# Mutating a minibinder against a TerB family protein

The target was a TerB family tellurite resistance protein.

Target sequence: MALIDLFDSGDKKKRLSHIKNLVALAASDGEIDKNELDLIFRIGAKVGLTRDELLRIIQRPESISFRAPESFREKIEQLYDMVLIMMIDGEIHENEVALCKLTAIRLGFKHQIIDRMVHDVIDMLAKGLALNIVLSNLEREYA

Starting binder: SEEVEEVRERAIELTEELIEKMEKKAKEGDEDAKKALKILRKELKYLKEGDIEEALKLSKEARDYFKKSPDFDVKDIAFQINILLLAYLLANQ

Modelled complex:
Amino acid sequence: MALIDLFDSGDKKKRLSHIKNLVALAASDGEIDKNELDLIFRIGAKVGLTRDELLRIIQRPESISFRAPESFREKIEQLYDMVLIMMIDGEIHENEVALCKLTAIRLGFKHQIIDRMVHDVIDMLAKGLALNIVLSNLEREYA
Amino acid sequence: SEEVEEVRERAIELTEELIEKMEKKAKEGDEDAKKALKILRKELKYLKEGDIEEALKLSKEARDYFKKSPDFDVKDIAFQINILLLAYLLANQ
């Protein structure tokens, strides 16, 4: 496995777009709390974004273009992170689910499967299943 | 870092813009704007002094006045200030 591949220029644009989507999801009711923003920053750091890049997303979200990843696996990873954000406080809000589904459409998931897929991810996360198991299940069911 | 300082500078800029909007509304007789102005001027002072934790508390208090406002520009600016200050504090922990 090549760690260097994580810093490809195209990968960075996808990572910036993903974090912007997470911020928009967390802020969908006009509020964002510290726990949500902290988790978003930790996700950004995990995928290799610097503190300054995260701050730029907050300062100038309009400067970040939407960039869907091409692979099904990467799309699932982004969906997983969105559901993780939705579940952080133990309550799932209807407006967050709606925006998550709209973002999934933009990622390239078919409209007909999104409701079931999002609920499946919620169920698996509520059961404490690890990311690799969630990805495997979704790839088998929806790929 | 330079980006952290830019975040504070952006929050100051937006707070000044919001104060200007509230001064206009207060001159027109808006009592909620007069109350919000007292909070925002204090917030601006703390932002300039670098006391971001206190500025954030005041930013949240000011937003309570704006949540019911029909003016989406005011609500959007207030939200942006709030998230910038949260991001500042998270980046510095």
């Amino acid at each position: 496995m090549a760690l260097i591949d994580l810093f490809d220029s195209g990968d960075k644009k996808k990572r910036l777009s993903h974090i912007k989507n997470l911020v928009a999801l967390a802020a969908s009711d006009g509020e964002i709390d510290k726990n949500e923003l902290d988790l978003i920053f930790r996700i950004g750091a995990k995928v290799g974004l610097t503190r300054d890049e995260l701050l730029r997303i907050i300062q100038r979200p309009e400067s970040i273009s939407f960039r869907a990843p091409e692979s099904f696996r990467e799309k699932i990873e982004q969906l997983y992170d969105m559901v993780l954000i939705m579940m952080i406080d133990g309550e799932i809000h209807e407006n967050e689910v709606a925006l998550c589904k709209l973002t999934a459409i933009r990622l390239g998931f078919k409209h007909q499967i999104i409701d079931r897929m999002v609920h499946d991810v919620i169920d698996m996360l509520a059961k404490g299943l690890a990311l690799n198991i969630v990805l495997s299940n979704l790839e088998r069911e929806y790929a | 870092s330079e980006e952290v300082e830019e975040v504070r500078e952006r929050a100051i800029e937006l707070t000044e813009e919001l104060i200007e909007k509230m001064e206009k509304k207060a001159k027109e007789g808006d009592e909620d704007a007069k109350k919000a102005l007292k909070i925002l001027r204090k917030e601006l002072k703390y932002l300039k002094e670098g006391d971001i934790e206190e500025a954030l508390k005041l930013s949240k208090e000011a937003r309570d006045y704006f949540k019911k406002s029909p003016d989406f520009d005011v609500k959007d600016i207030a939200f942006q200030i709030n998230i910038l200050l949260l991001a500042y504090l998270l980046a510095n922990q």

All structures and binding effects here were computed; none of these binders was made or tested.

## Helix 4 and its neighbours

The first variant combined R10T and F79Y. The binder's Arg10, in helix 1, sat near the target's like-charged Arg60, while Phe79, in helix 4, rested against the target's Ala27, Gly30, Glu31 and Ile32. The pair ranked worse than the start, which remained the working design. Thr10 hydrogen-bonded to the target's Gln59, but the binder's Glu3 and Val7 lost hold of that residue, and Tyr79 no longer reached Ile32. Those losses may have outweighed any relief of charge repulsion.

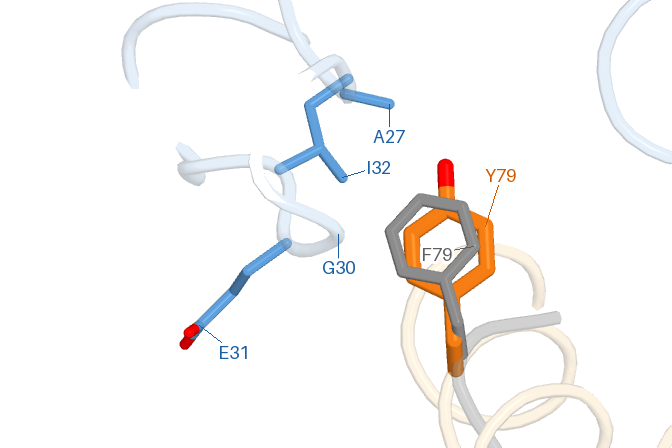
F79Y beside Ala27, Gly30, Glu31 and Ile32, with the old side chain gray, the new one orange and target residues blue. These views use one predicted model apiece and draw its polar contacts as dashes; the discussion ignores those that don't recur across predictions.

I83V and A87V came next, both in helix 4. Ile83 had touched the target's Ile32 and Ile58, and Ala87 its Phe41 and Ile58. Predicted affinity was far lower, and the binder could not be placed reliably. Shortening one side chain while enlarging its neighbour may have spoiled the fit to this hydrophobic patch.

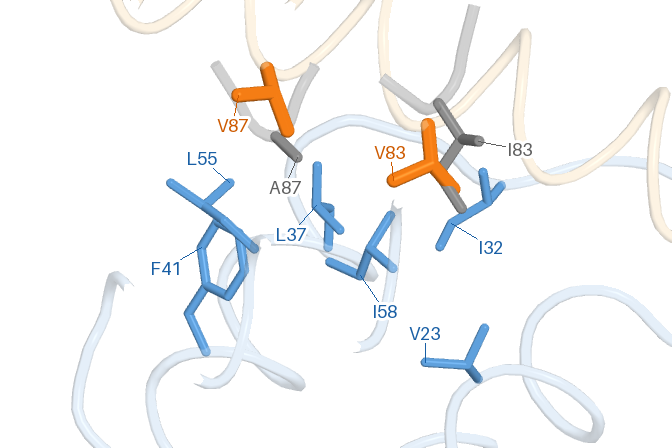
A87V and I83V with the target's Val23, Ile32, Leu37, Phe41, Leu55 and Ile58.

I83F changed the same isoleucine, together with A91Y, where alanine met the target's Arg51 and Leu55 and hydrogen-bonded to Arg51 through its backbone. This variant was predicted to bind more weakly. Phe83 additionally reached the target's Val23 and Leu37, and Tyr91 bonded to its Asp52, but the binder's Leu84 left Ile58 and Ala87 left Phe41. The rings perhaps propped the helix away from the surface.

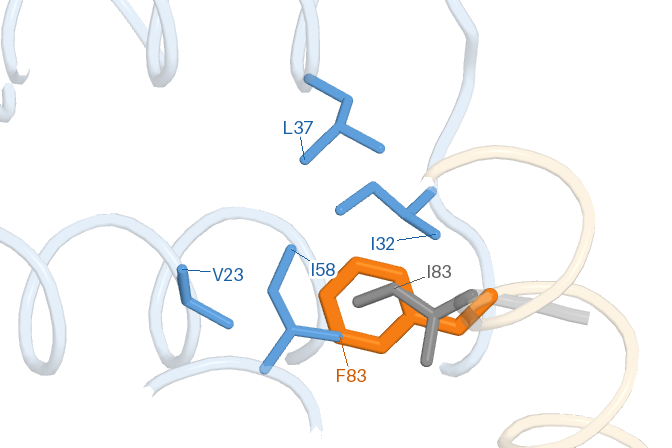
I83F among the target's Val23, Ile32, Leu37 and Ile58.

## Around the hydrophobic patch

E3I was paired with R63Y. Glu3, in helix 1, lay against the target's Asp52 and Leu55 and hydrogen-bonded to Gln59; Arg63, in helix 3, bonded to the backbone of the target's Gly30. The ranking was essentially unchanged, and the starting design stayed. Ile3 traded the Gln59 bond for contact with the target's Arg56, while Tyr63 preserved the Gly30 bond, suggesting that neither original charge was indispensable.

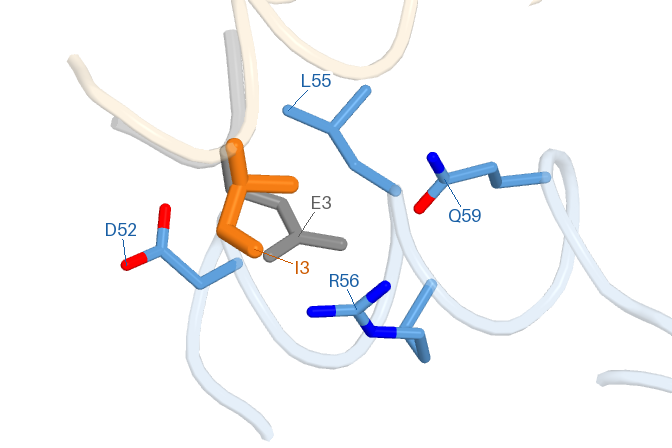
E3I near the target's Asp52, Leu55, Arg56 and Gln59.

K67L and L86A replaced a helix 3 lysine that formed a salt bridge with the target's Glu31 and a helix 4 leucine that leaned on its Lys34. Predicted affinity was lower. Leu67 only grazed the target's Asp29, Ala86 only brushed its Ile32 and Leu37, and the binder's Phe79 lost most of its partners. New salt bridges from helix 1 apparently could not compensate.

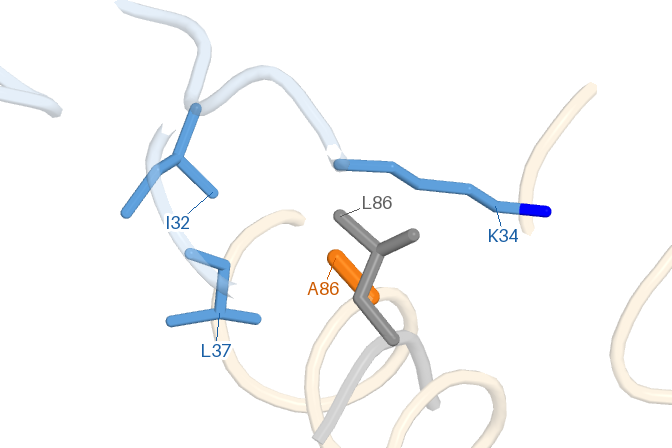
L86A with the target's Ile32, Lys34 and Leu37.

Another variant put aspartate at two sites, E3D and A91D. Both original residues had touched the target's Leu55, and Glu3 had also bonded to Gln59. It ranked far worse, with no trustworthy bound arrangement. Asp3 may have been too short to reach Gln59, or Asp91 may have brought an unwelcome charge near the target's Leu55 and Asp52.

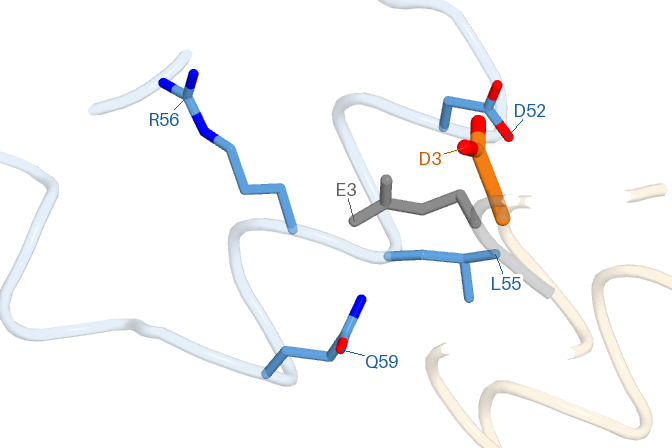
E3D laid onto the earlier design's pose, with the target's Asp52, Leu55, Arg56 and Gln59.

## Helix 4 and the C-terminus

I83L reshaped the side chain lying against the target's Ile32 and Ile58, while Q93E changed the binder's last residue, which had only skimmed the target's Asp38. Predicted to bind more tightly, this variant became the working design. Leu83 kept both partners and added the target's Leu37, and Glu93 formed a salt bridge with its Lys34. Leucine branches farther from the backbone than isoleucine, which may have suited the patch, but this pair alone could not assign the credit.

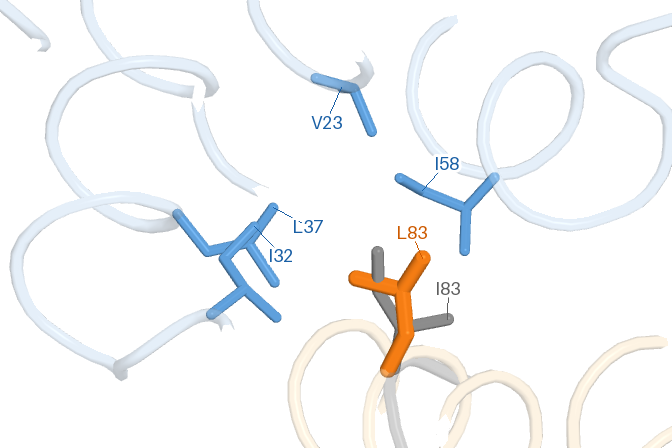
I83L among the target's Val23, Ile32, Leu37 and Ile58.

K67Y and L86Y placed tyrosines where Lys67 had paired with the target's Glu31 and Leu86 had covered its Lys34. Predicted affinity fell sharply, and the modelled position of the binder became uncertain. Tyrosine could not supply lysine's positive charge, and a ring at 86 may have been too bulky.

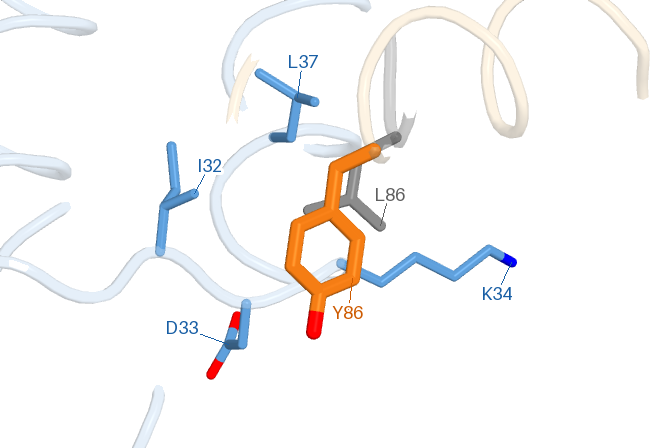
L86Y beside the target's Ile32, Asp33, Lys34 and Leu37.

L86V and E93R altered residues that both contacted the target's Lys34, one by packing and the other by charge. The result ranked far worse. Val86 still touched Lys34 and added Leu37, but Arg93 found no lasting partner, and the binder's Lys67 lost its bridge to Glu31. Despite new polar contacts elsewhere, arginine may have been repelled by Lys34, or valine, a poorer helix former, may have unsettled helix 4.

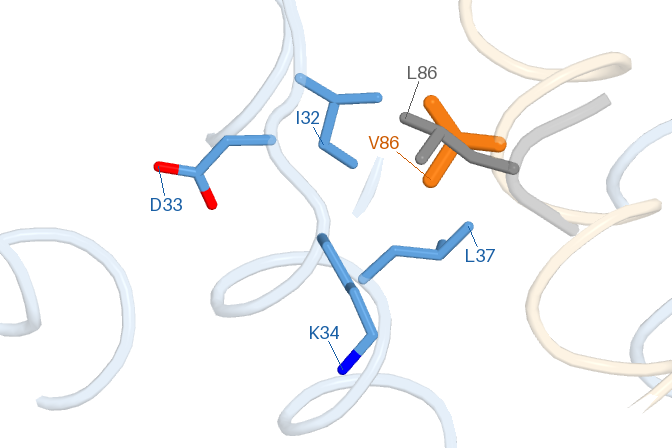
L86V beside the target's Ile32, Asp33, Lys34 and Leu37.

## The two ends of the binder

E3Y was tried alone. In the working design, Glu3 touched the target's Asp52 and hydrogen-bonded to its Gln59. The variant was predicted to bind much more weakly. Tyr3 spread across the target's Asp52, Leu55 and Arg56, bonding to Arg56 instead of Gln59. The contacts did not explain so large a drop, especially as the Ile3 variant had also given up the Gln59 bond.

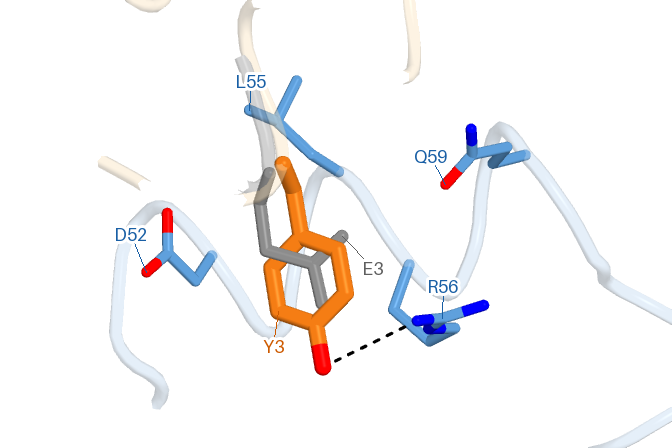
E3Y with the target's Asp52, Leu55, Arg56 and Gln59.

At the other end, E93S removed the glutamate that paired with the target's Lys34. Predicted affinity hardly moved, and Glu93 was retained. Ser93 made no stable contact, so the terminal salt bridge seemed to contribute little. That pointed to I83L as the likelier source of the earlier gain.

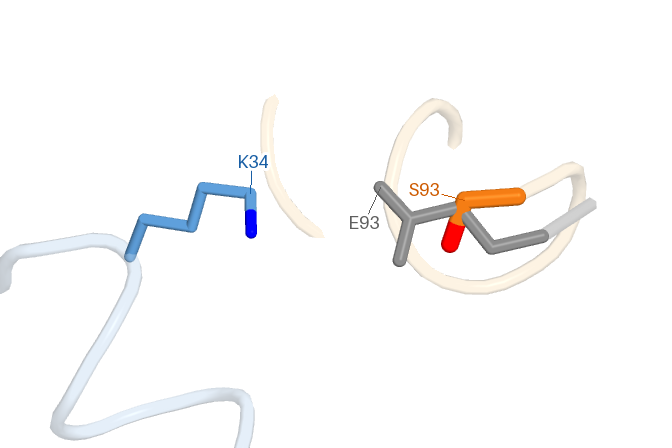
E93S near the target's Lys34.

## Position 83 and the flanking helices

R63F and L83E replaced the arginine bonded to the target's Gly30 backbone and the leucine nestled against its Ile32, Leu37 and Ile58. This combination ranked far worse, and no dependable complex emerged. Phenylalanine could not donate the hydrogen bond that arginine and tyrosine had provided, and burying a glutamate among hydrophobic side chains was probably costly.

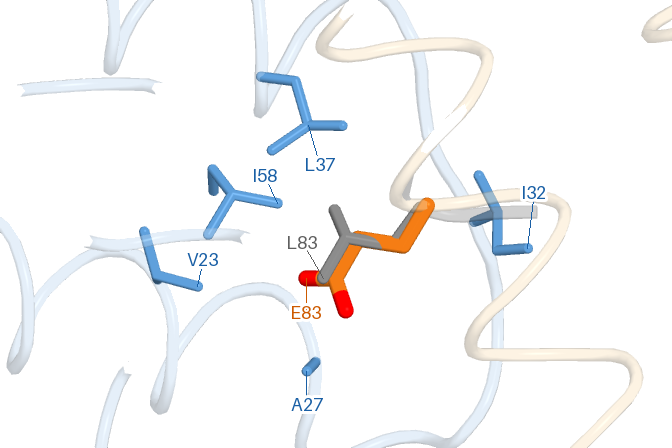
L83E among the target's Val23, Ala27, Ile32, Leu37 and Ile58.

V7T, a single mutation in helix 1, changed a valine that rested against the target's Leu55 and Gln59. Predicted affinity was higher, and the working design now carried Thr7 along with Leu83 and Glu93. Thr7 hydrogen-bonded to Gln59; the binder's Glu3 gained contacts with Arg56 and Gln59, and its Glu13 paired with the target's Arg60. Threonine offered valine's shape with a hydroxyl, which probably suited the polar glutamine and helped seat the helix.

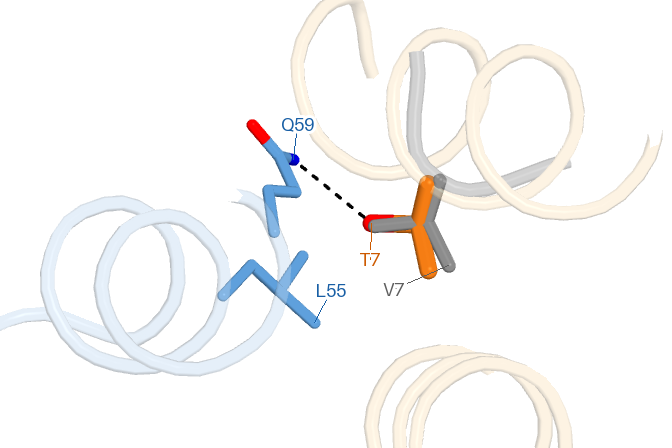
V7T beside the target's Leu55 and Gln59.

R63E was combined with L83D. Arg63 by now formed a salt bridge with the target's Glu31 as well as its Gly30 bond, and Leu83 still met Ile32, Leu37 and Ile58. Much weaker binding was predicted, without a credible placement for the binder. Glu63 would have faced a like charge and Asp83 a greasy surface, so either could have been responsible.

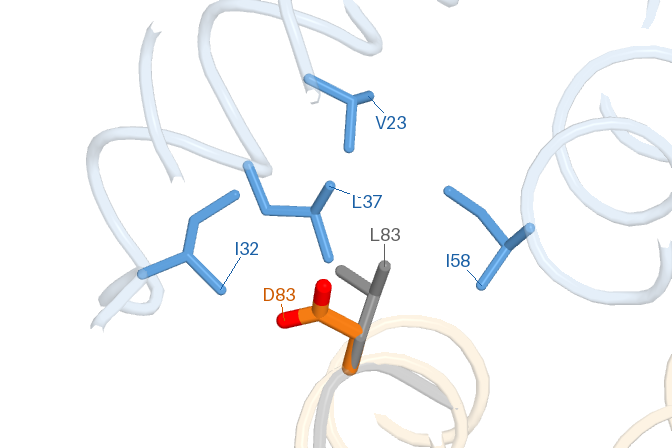
L83D laid onto the earlier design's pose, with the target's Val23, Ile32, Leu37 and Ile58.

E13L and L83Y changed the glutamate paired with the target's Arg60 and, again, the leucine in the hydrophobic patch. The variant ranked far worse. Leu13 held no persistent contact, Tyr83 kept the target's Ile32 and Ile58 but missed Leu37, and the binder's Arg63 let go of Gly30. The lost salt bridge, an ill-fitting ring, or both could have accounted for the decline.

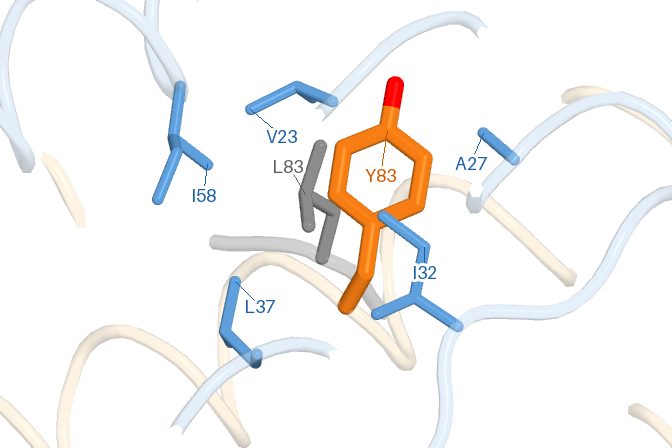
L83Y among the target's Val23, Ala27, Ile32, Leu37 and Ile58.

## Along helix 4

F79V and L89I changed the phenylalanine that spanned the target's Ala27, Gly30, Glu31 and Ile32, and a leucine with no regular target partner. This pair was predicted to bind more tightly and became the working design. Val79 touched only Gly30, Ile89 grazed the target's Lys34, and Leu83 slipped away from Leu37 and Ile58. However, the binder's Gln80 and Asn82 gained hydrogen bonds to the backbones of the target's Ile58 and Ile32, respectively, and Glu6 met its Gln59. Removing the ring may have let the helix settle into those bonds, although neither mutation was tried alone.

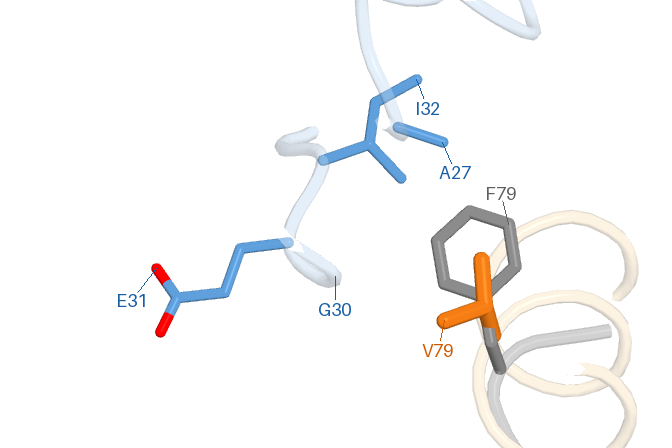
F79V beside the target's Ala27, Gly30, Glu31 and Ile32.

## The assembled interface

That variant was the best overall, carrying V7T, F79V, I83L, L89I and Q93E. It ranked far better than the start, and its interface was predicted with confidence.

Final binder: SEEVEETRERAIELTEELIEKMEKKAKEGDEDAKKALKILRKELKYLKEGDIEEALKLSKEARDYFKKSPDFDVKDIAVQINLLLLAYILANE

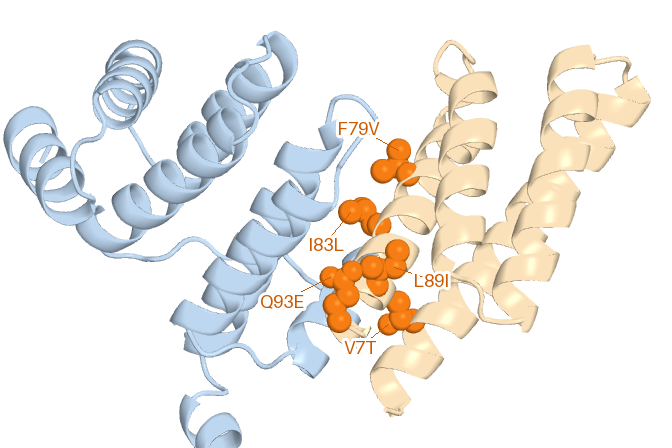
The whole final complex, with the target pale blue, the binder pale orange and side chains that differ from the start as orange spheres.

## What the target wants

The predictions favored a largely aliphatic face on binder helix 4. Leu83, Leu84, Leu86, Ala87, Leu90 and Ala91 together covered the target's Val23, Ile32, Lys34, Leu37, Phe41, Leu55 and Ile58. Leucine was preferred at 83 and 86, and alanine at 87 and 91, although the alternatives always came with a second mutation. The best design had a small valine at 79, with Gln80 and Asn82 bonding to the target's backbone.

Around that core, the predictions favored polar partners: Glu3 and especially Thr7 for the target's Gln59, Glu13 for its Arg60, a hydrogen-bond donor at 63 for its Gly30 backbone, and Lys67 for its Glu31. Position 93 accepted glutamate or serine about equally.

The changes to avoid, on these predictions, were tyrosine at 3 and, less certainly because they came in pairs, acids or aromatic rings at 83 and 91, loss of the lysine at 67, and arginine at 93. Extra contacts by a larger side chain were no guarantee of tighter predicted binding; how the whole helix sat against the target seemed to matter more.